User: The target is a bacterial SnoaL-like domain-containing protein.

Target sequence: MDNQLPVDKFVEIYQQLDSTNLDLLSDIYCDNIQFIDPMHEINGIVELRRYFANLYSNVKHCQFDISDSFNSGNNAFIYWTMHYAHPKLSSGKTISVEGHSKLIFENGKIIKHRDYFNVGELLYKHIPLLGSVIKLIDKRAG

Starting minibinder: SERERRRRALRERVKDMSDDEKLELLIRYVGRAGYLAYILLFGDDDEEREEADERYDEAIEMIEVVLEMMQ

Modelled complex:
């Protein structure tokens, strides 16, 4: 008898994800998963695997650390930190982005997944020289 | 060098711009860099990402040159 909660399986799989094991996503997501984040909406497990494969190939060291998970009925709430690097952002240093997810389960698998995070923390603040340009804008406003 | 020639040409393009025009140029190129950075992370077409990589470097260089000239 398997007593693992679906949310616990999600946490276990996500913390071990890398470019070599994305087939594991099919163990936790429904075929007709709806995956939403601030910049994307992805429908279906095939498209979701493609999205993750593409992201992991474009960046370095993409990993998720899960700090807290809670469930209530068919819902779960997951708090995480994403770590990644890209040579053109923050001089290639590791970027850490805090976020959280709402998961809705159907028959023990996720049918809807929504991520919440700050897009500026993920992308925009890591563009070289942006701070200098903002300072010039601030001078003009004063 | 090629870098020095490129940067000199960029300085020539902007040398007669007012500070307002330079700031408008900076704002435009920051927006461009943001869009291109998005393609670097999330683009699913190799050709599009390769083009974005080159254009991103060009945008950063323009921003750098203009900022240097506004000192």
């Amino acid at each position: 008898m398997d007593n693992q909660l679906p949310v616990d399986k999600f946490v276990e799989i996500y913390q071990q994800l890398d470019s070599t094991n994305l087939d594991l996503l099919s163990d936790i997501y429904c075929d007709n998963i709806q995956f939403i984040d601030p910049m994307h909406e992805i429908n279906g497990i095939v498209e979701l695997r493609r999205y993750f494969a593409n992201l992991y190939s474009n960046v370095k060291h993409c990993q998720f650390d899960i700090s807290d998970s809670f469930n209530s009925g068919n819902n779960a709430f997951i708090y995480w930190t994403m770590h990644y690097a890209h040579p053109k952002l923050s001089s290639g240093k590791t970027i850490s982005v805090e976020g959280h997810s709402k998961l809705i389960f159907e028959n023990g698998k996720i049918i809807k997944h929504r991520d919440y995070f700050n897009v500026g923390e993920l992308l925009y603040k890591h563009i070289p020289l942006l701070g200098s340009v903002i300072k010039l804008i601030d001078k003009r406003a004063g | 060098s090629e870098r020095e020639r490129r940067r000199r040409a960029l300085r020539e393009r902007v040398k007669d711009m007012s500070d307002d025009e330079k700031l408008e140029l900076l704002i435009r190129y920051v927006g461009r860099a943001g869009y291109l950075a998005y393609i670097l992370l999330f683009g699913d077409d190799d050709e599009e990402r390769e083009e974005a990589d080159e254009r991103y470097d060009e945008a950063i260089e323009m921003i750098e040159v203009v900022l240097e000239m506004m000192q």

Reply: Every structure and every statement about binding here comes from computation, not measurement.

User: The first trial pairs p.Val30Leu with p.Gly34Asn in the binder's second helix. Val30 rests on the target's Leu130 and Val133, while Gly34 only grazes Leu123, Tyr124 and Ile127. What happens?

Reply: The pair comes out behind in the prediction, so the starting sequence remains the working design. Leu30 keeps valine's partners, Asn34 meets Tyr124 and Ile127, and binder Ala37 gains Ile127. A polar amide may suit this greasy patch poorly, or leucine may crowd it; the trial cannot separate the two.

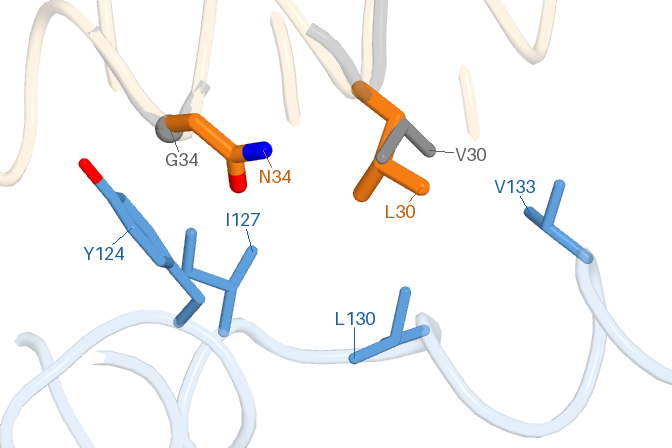
Binder mutations p.Val30Leu and p.Gly34Asn, with old side chains gray, new ones orange, and target Tyr124, Ile127, Leu130 and Val133 blue. Throughout, dashed lines are the polar contacts of just the one model drawn; the discussion ignores those that don't recur across predictions.

User: What about p.Tyr38Ile with p.Leu41His? Tyr38 lies against target Met39 and His40, hydrogen-bonding to the latter. Leu41 touches Tyr84, His86, Leu89 and Leu123, and its backbone bonds to Asn58.

Reply: The predicted loss is large, and both are dropped. No reliable bound arrangement emerges, so the new contacts are unknown. Removing tyrosine's hydrogen bond or putting polar histidine among the target's leucines could each contribute.

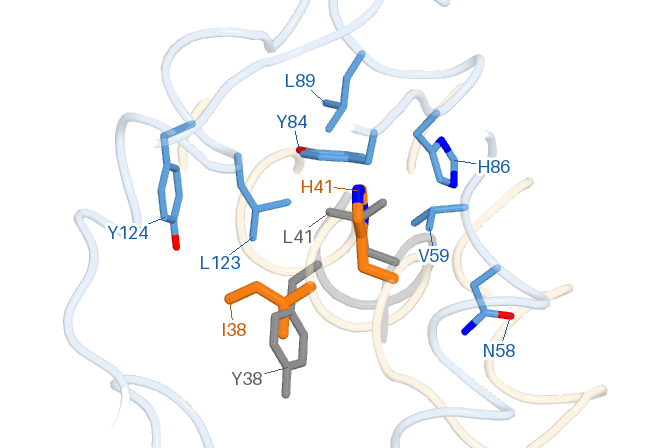
Mutations p.Tyr38Ile and p.Leu41His, with target residues including Asn58, Tyr84, His86, Leu89 and Leu123.

User: And p.Leu41Trp alone, replacing that same leucine beside Tyr84, His86, Leu89 and Leu123?

Reply: The predicted effect is negative, and leucine stays. Trp41 reaches Leu55, Val59, Met82, Tyr84, Leu122 and Leu123, and hydrogen-bonds to Leu55's backbone. Binder Tyr38 and Asp44 also gain contacts, but Ala37 loses Leu123 and Gly43 loses its backbone bonds to Asn54 and Asn58. The bulky ring probably displaces its neighbours.

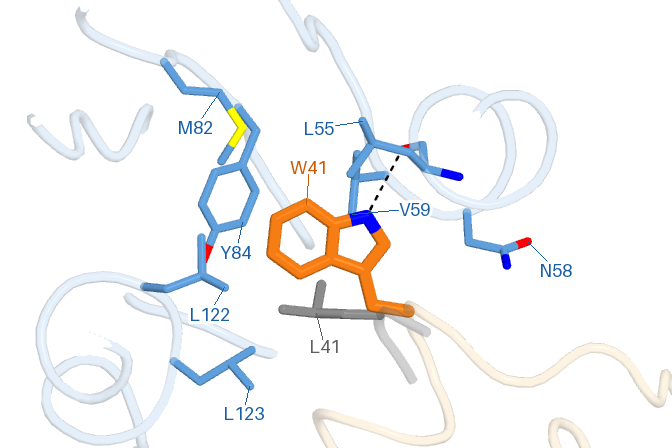
Mutation p.Leu41Trp with target Leu55, Asn58, Val59, Met82, Tyr84, Leu122 and Leu123.

User: In the binder's third helix, Ile63 sits against target Leu129. How does p.Ile63Met fare?

Reply: It is predicted to be harmless, with no real gain, so Ile63 stays. Methionine touches the same leucine, suggesting that either hydrophobic shape can cover it.

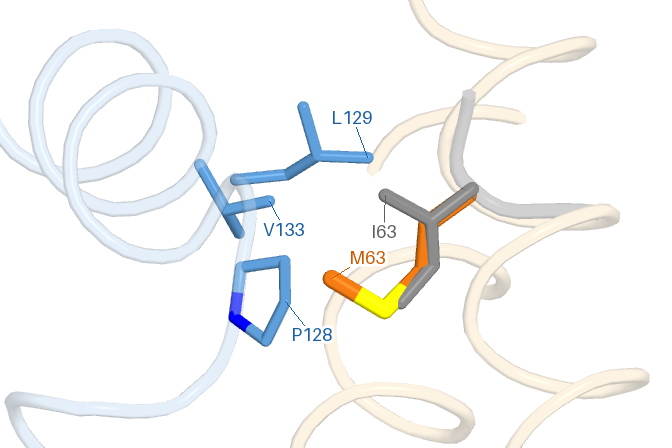
Mutation p.Ile63Met near target Pro128, Leu129 and Val133.

User: Next come p.Ala37Met and p.Asp53Thr. Ala37 contacts target Leu123, and Asp53 forms a salt bridge with Lys88.

Reply: This variant falls far behind in the prediction and is set aside. Met37 touches Leu89, Leu123 and Ile127, Thr53 hardly reaches Lys88, and binder Tyr56 loses its hydrogen bond to that lysine's backbone. Methionine may wedge the surfaces apart, though the mutations are not tested separately.

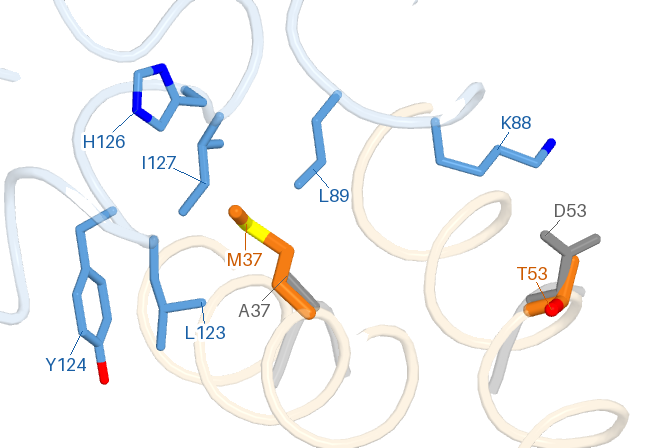
Mutations p.Ala37Met and p.Asp53Thr, with target residues including Lys88, Leu89, Leu123 and Ile127.

User: What of p.Val30Gly with p.Leu41Val? The old valine covers Leu130 and Val133, and the leucine meets Tyr84, His86, Leu89 and Leu123.

Reply: Together they bring a predicted gain and enter the working design. Gly30 only brushes Leu130, and Val41 keeps the backbone bond to Asn58 without leucine's packing. Binder Ala37 and Tyr56 both gain Ile127, while Leu67 loses Val133. Smaller residues may let the helices settle more comfortably, but neither mutation can take the credit alone.

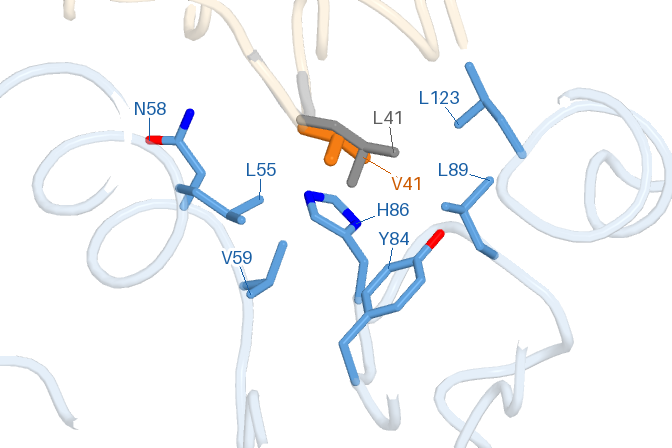
Mutation p.Leu41Val, with target residues including Asn58, Val59, Tyr84, His86, Leu89 and Leu123.

User: Binder Phe42 nestles among target Met39, His40, Tyr51, Leu55 and Leu122. What does p.Phe42His do?

Reply: It is predicted to be harmful, so phenylalanine stays. His42 retains Met39, His40 and the backbone bond to Asn54, but loses Tyr51, Leu55 and Leu122. The smaller, more polar ring apparently fails to fill the hydrophobic part of this pocket.

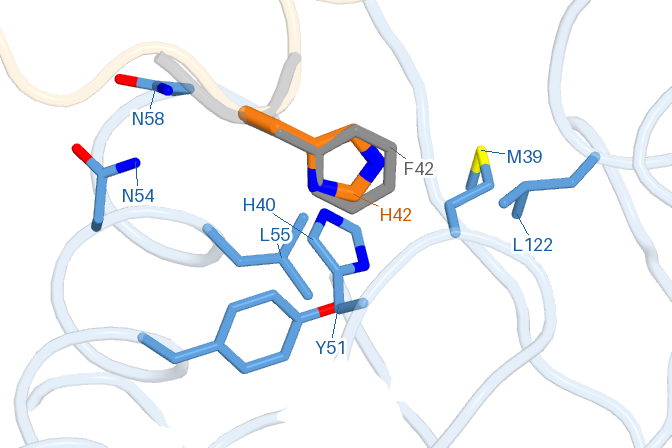
Mutation p.Phe42His, with target residues including Met39, His40, Tyr51, Leu55 and Leu122.

User: How about p.Asp19Glu, where the binder's aspartate has only glancing contact with target Arg140?

Reply: The predicted effect is neutral, and Asp19 is kept. Glutamate preserves the charge and, despite its length, still scarcely meets Arg140. This position seems peripheral.

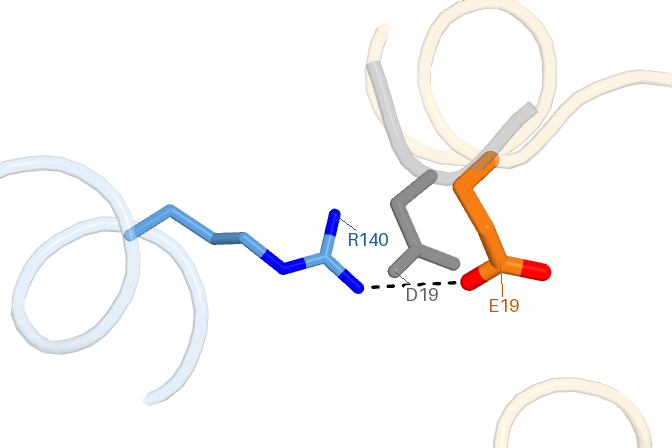
Mutation p.Asp19Glu near target Arg140.

User: Binder Leu23 leans on that same arginine. What follows from p.Leu23Met?

Reply: It comes out level in the prediction and is not adopted. Met23 keeps Arg140 and adds Leu136. The extra contact may be too exposed to count for much.

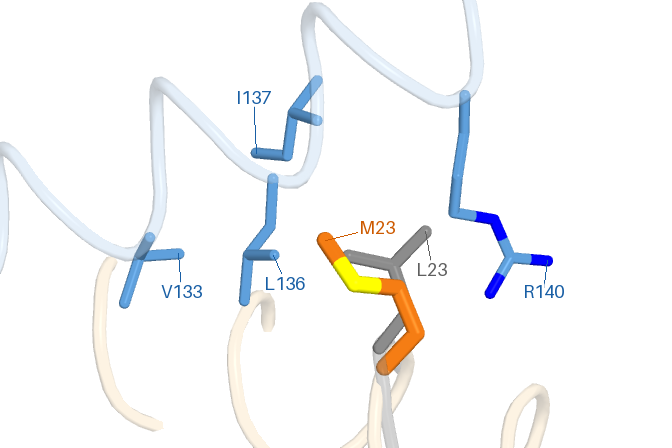
Mutation p.Leu23Met with target Val133, Leu136, Ile137 and Arg140.

User: And p.Asp53Met, at the aspartate that pairs with target Lys88?

Reply: There is no clear predicted gain or loss, so Asp53 remains. Methionine lies against the lysine, perhaps replacing the charge pair with packing along its hydrocarbon stem. The salt bridge therefore looks dispensable, which hints that its removal alone does not explain the earlier result with Met37 and Thr53.

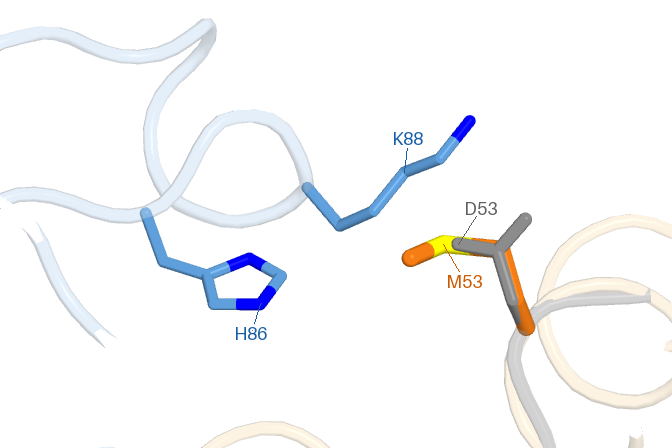
Mutation p.Asp53Met near target His86 and Lys88.

User: The working design's Gly30 only skims target Leu130. What does p.Gly30Ser change?

Reply: The prediction puts the two about even, and glycine stays. Ser30 makes fuller contact with Leu130, and binder Leu67 regains Val133. There seems to be room for a small side chain, but little reward for it.

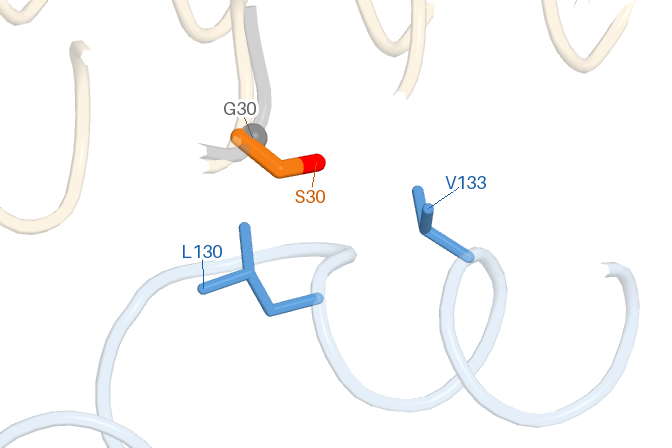
Mutation p.Gly30Ser with target Leu130 and Val133.

User: Now consider p.Asp20Thr with p.Ala33Asp. Asp20 makes a salt bridge to target Arg140, and Ala33 lies at the fringe of Ile127.

Reply: The predicted effect is strongly negative, and neither is retained. The model finds no dependable placement for the binder. Threonine cannot supply the charge pair, and aspartate would bring a charge near a hydrophobic surface; either or both could be responsible.

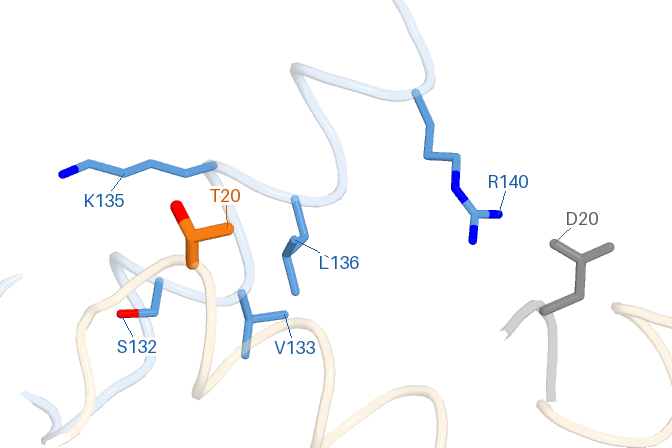
Mutation p.Asp20Thr, with the variant laid onto the earlier design's pose, near target residues including Leu136 and Arg140.

User: Back at Leu23, which rests on target Arg140, how does p.Leu23Val compare?

Reply: It is predicted to be harmless but no help, leaving leucine in place. Valine still reaches Arg140. With leucine, methionine and valine faring alike, the exact hydrophobic shape seems unimportant here.

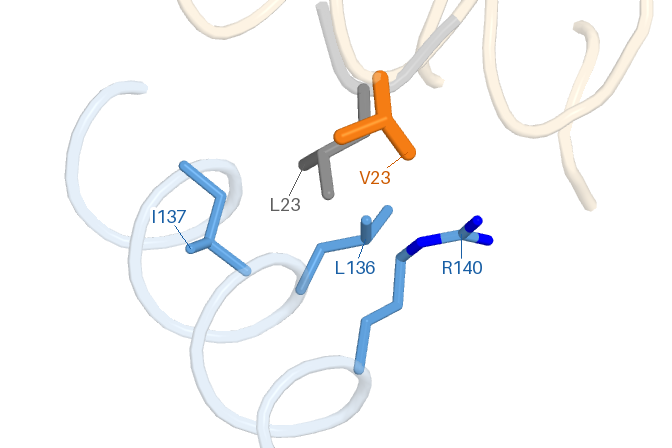
Mutation p.Leu23Val with target Leu136, Ile137 and Arg140.

User: Binder Leu26 presses against target Val133. What about p.Leu26Ile?

Reply: That gives a predicted loss, so Leu26 stays. Ile26 loses Val133 and only grazes Leu136, while neighbouring Ile27 loses Ile137. Isoleucine branches closer to the backbone, which probably spoils the fit against this target helix despite its equal size.

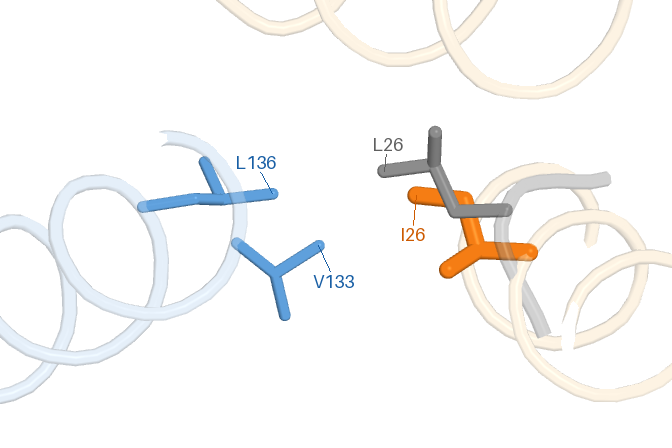
Mutation p.Leu26Ile with target Val133 and Leu136.

User: Ala37 now touches both Leu123 and Ile127 on the target. What happens with p.Ala37Thr?

Reply: It comes out behind in the prediction, and alanine is kept. Thr37 adds Leu89, and binder Val41 and Phe42 gain Leu123, so the contacts alone do not explain the result. Extra bulk may be unwelcome here, consistent with the Met37 variant, and threonine's hydroxyl may also be costly to bury.

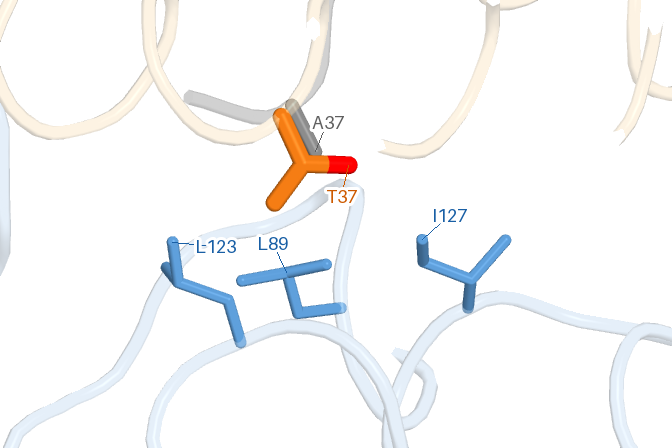
Mutation p.Ala37Thr with target Leu89, Leu123 and Ile127.

User: And p.Gly34Met, where glycine makes only faint contact with target Leu123, Tyr124 and Ile127?

Reply: It is predicted to be helpful and joins the working design. Met34 lies against Tyr124, Ile127 and Leu130, probably filling a hydrophobic space that glycine leaves open. Asparagine reaches this area too, but it is polar and comes paired with Leu30, so that comparison is only suggestive.

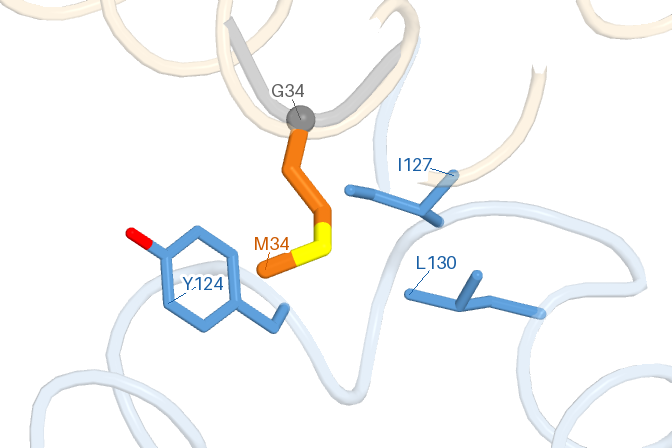
Mutation p.Gly34Met with target Tyr124, Ile127 and Leu130.

User: Which design is best overall, and what does this target want from a binder?

Reply: The best carries p.Val30Gly, p.Gly34Met and p.Leu41Val. It comes out far ahead of the start in the prediction, with a confidently modelled interface.

Final sequence: SERERRRRALRERVKDMSDDEKLELLIRYGGRAMYLAYILVFGDDDEEREEADERYDEAIEMIEVVLEMMQ

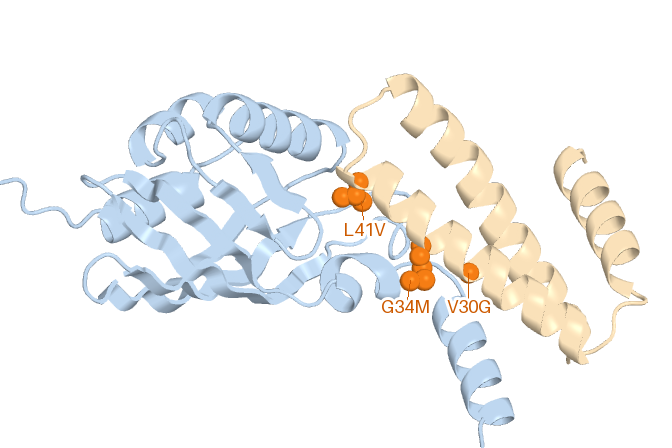
The whole final complex, with the target pale blue, the binder pale orange and side chains that differ from the start as orange spheres.

The predictions favor well-fitted hydrophobic side chains along the binder's second helix: phenylalanine at 42 for the pocket by target Tyr51, Leu55 and Leu122, methionine at 34 for Tyr124, Ile127 and Leu130, and leucine at 26 for Val133. They favor small residues nearby, with alanine at 37 and glycine or serine at 30 alongside Val41, which in the final model touches Val59 and Leu123.

Binder Tyr38 bonding to His40 and Asp20 pairing with Arg140 look worth preserving, though each is changed only in a pair. The backbone bonds from binder positions 41 to 43 to Asn54 and Asn58 also persist in the best design. Positions 19, 23, 53 and 63 tolerate some substitution.

The predictions disfavor tryptophan at 41, histidine at 42, isoleucine at 26 and threonine at 37, and added contacts alone are no guarantee of a predicted gain.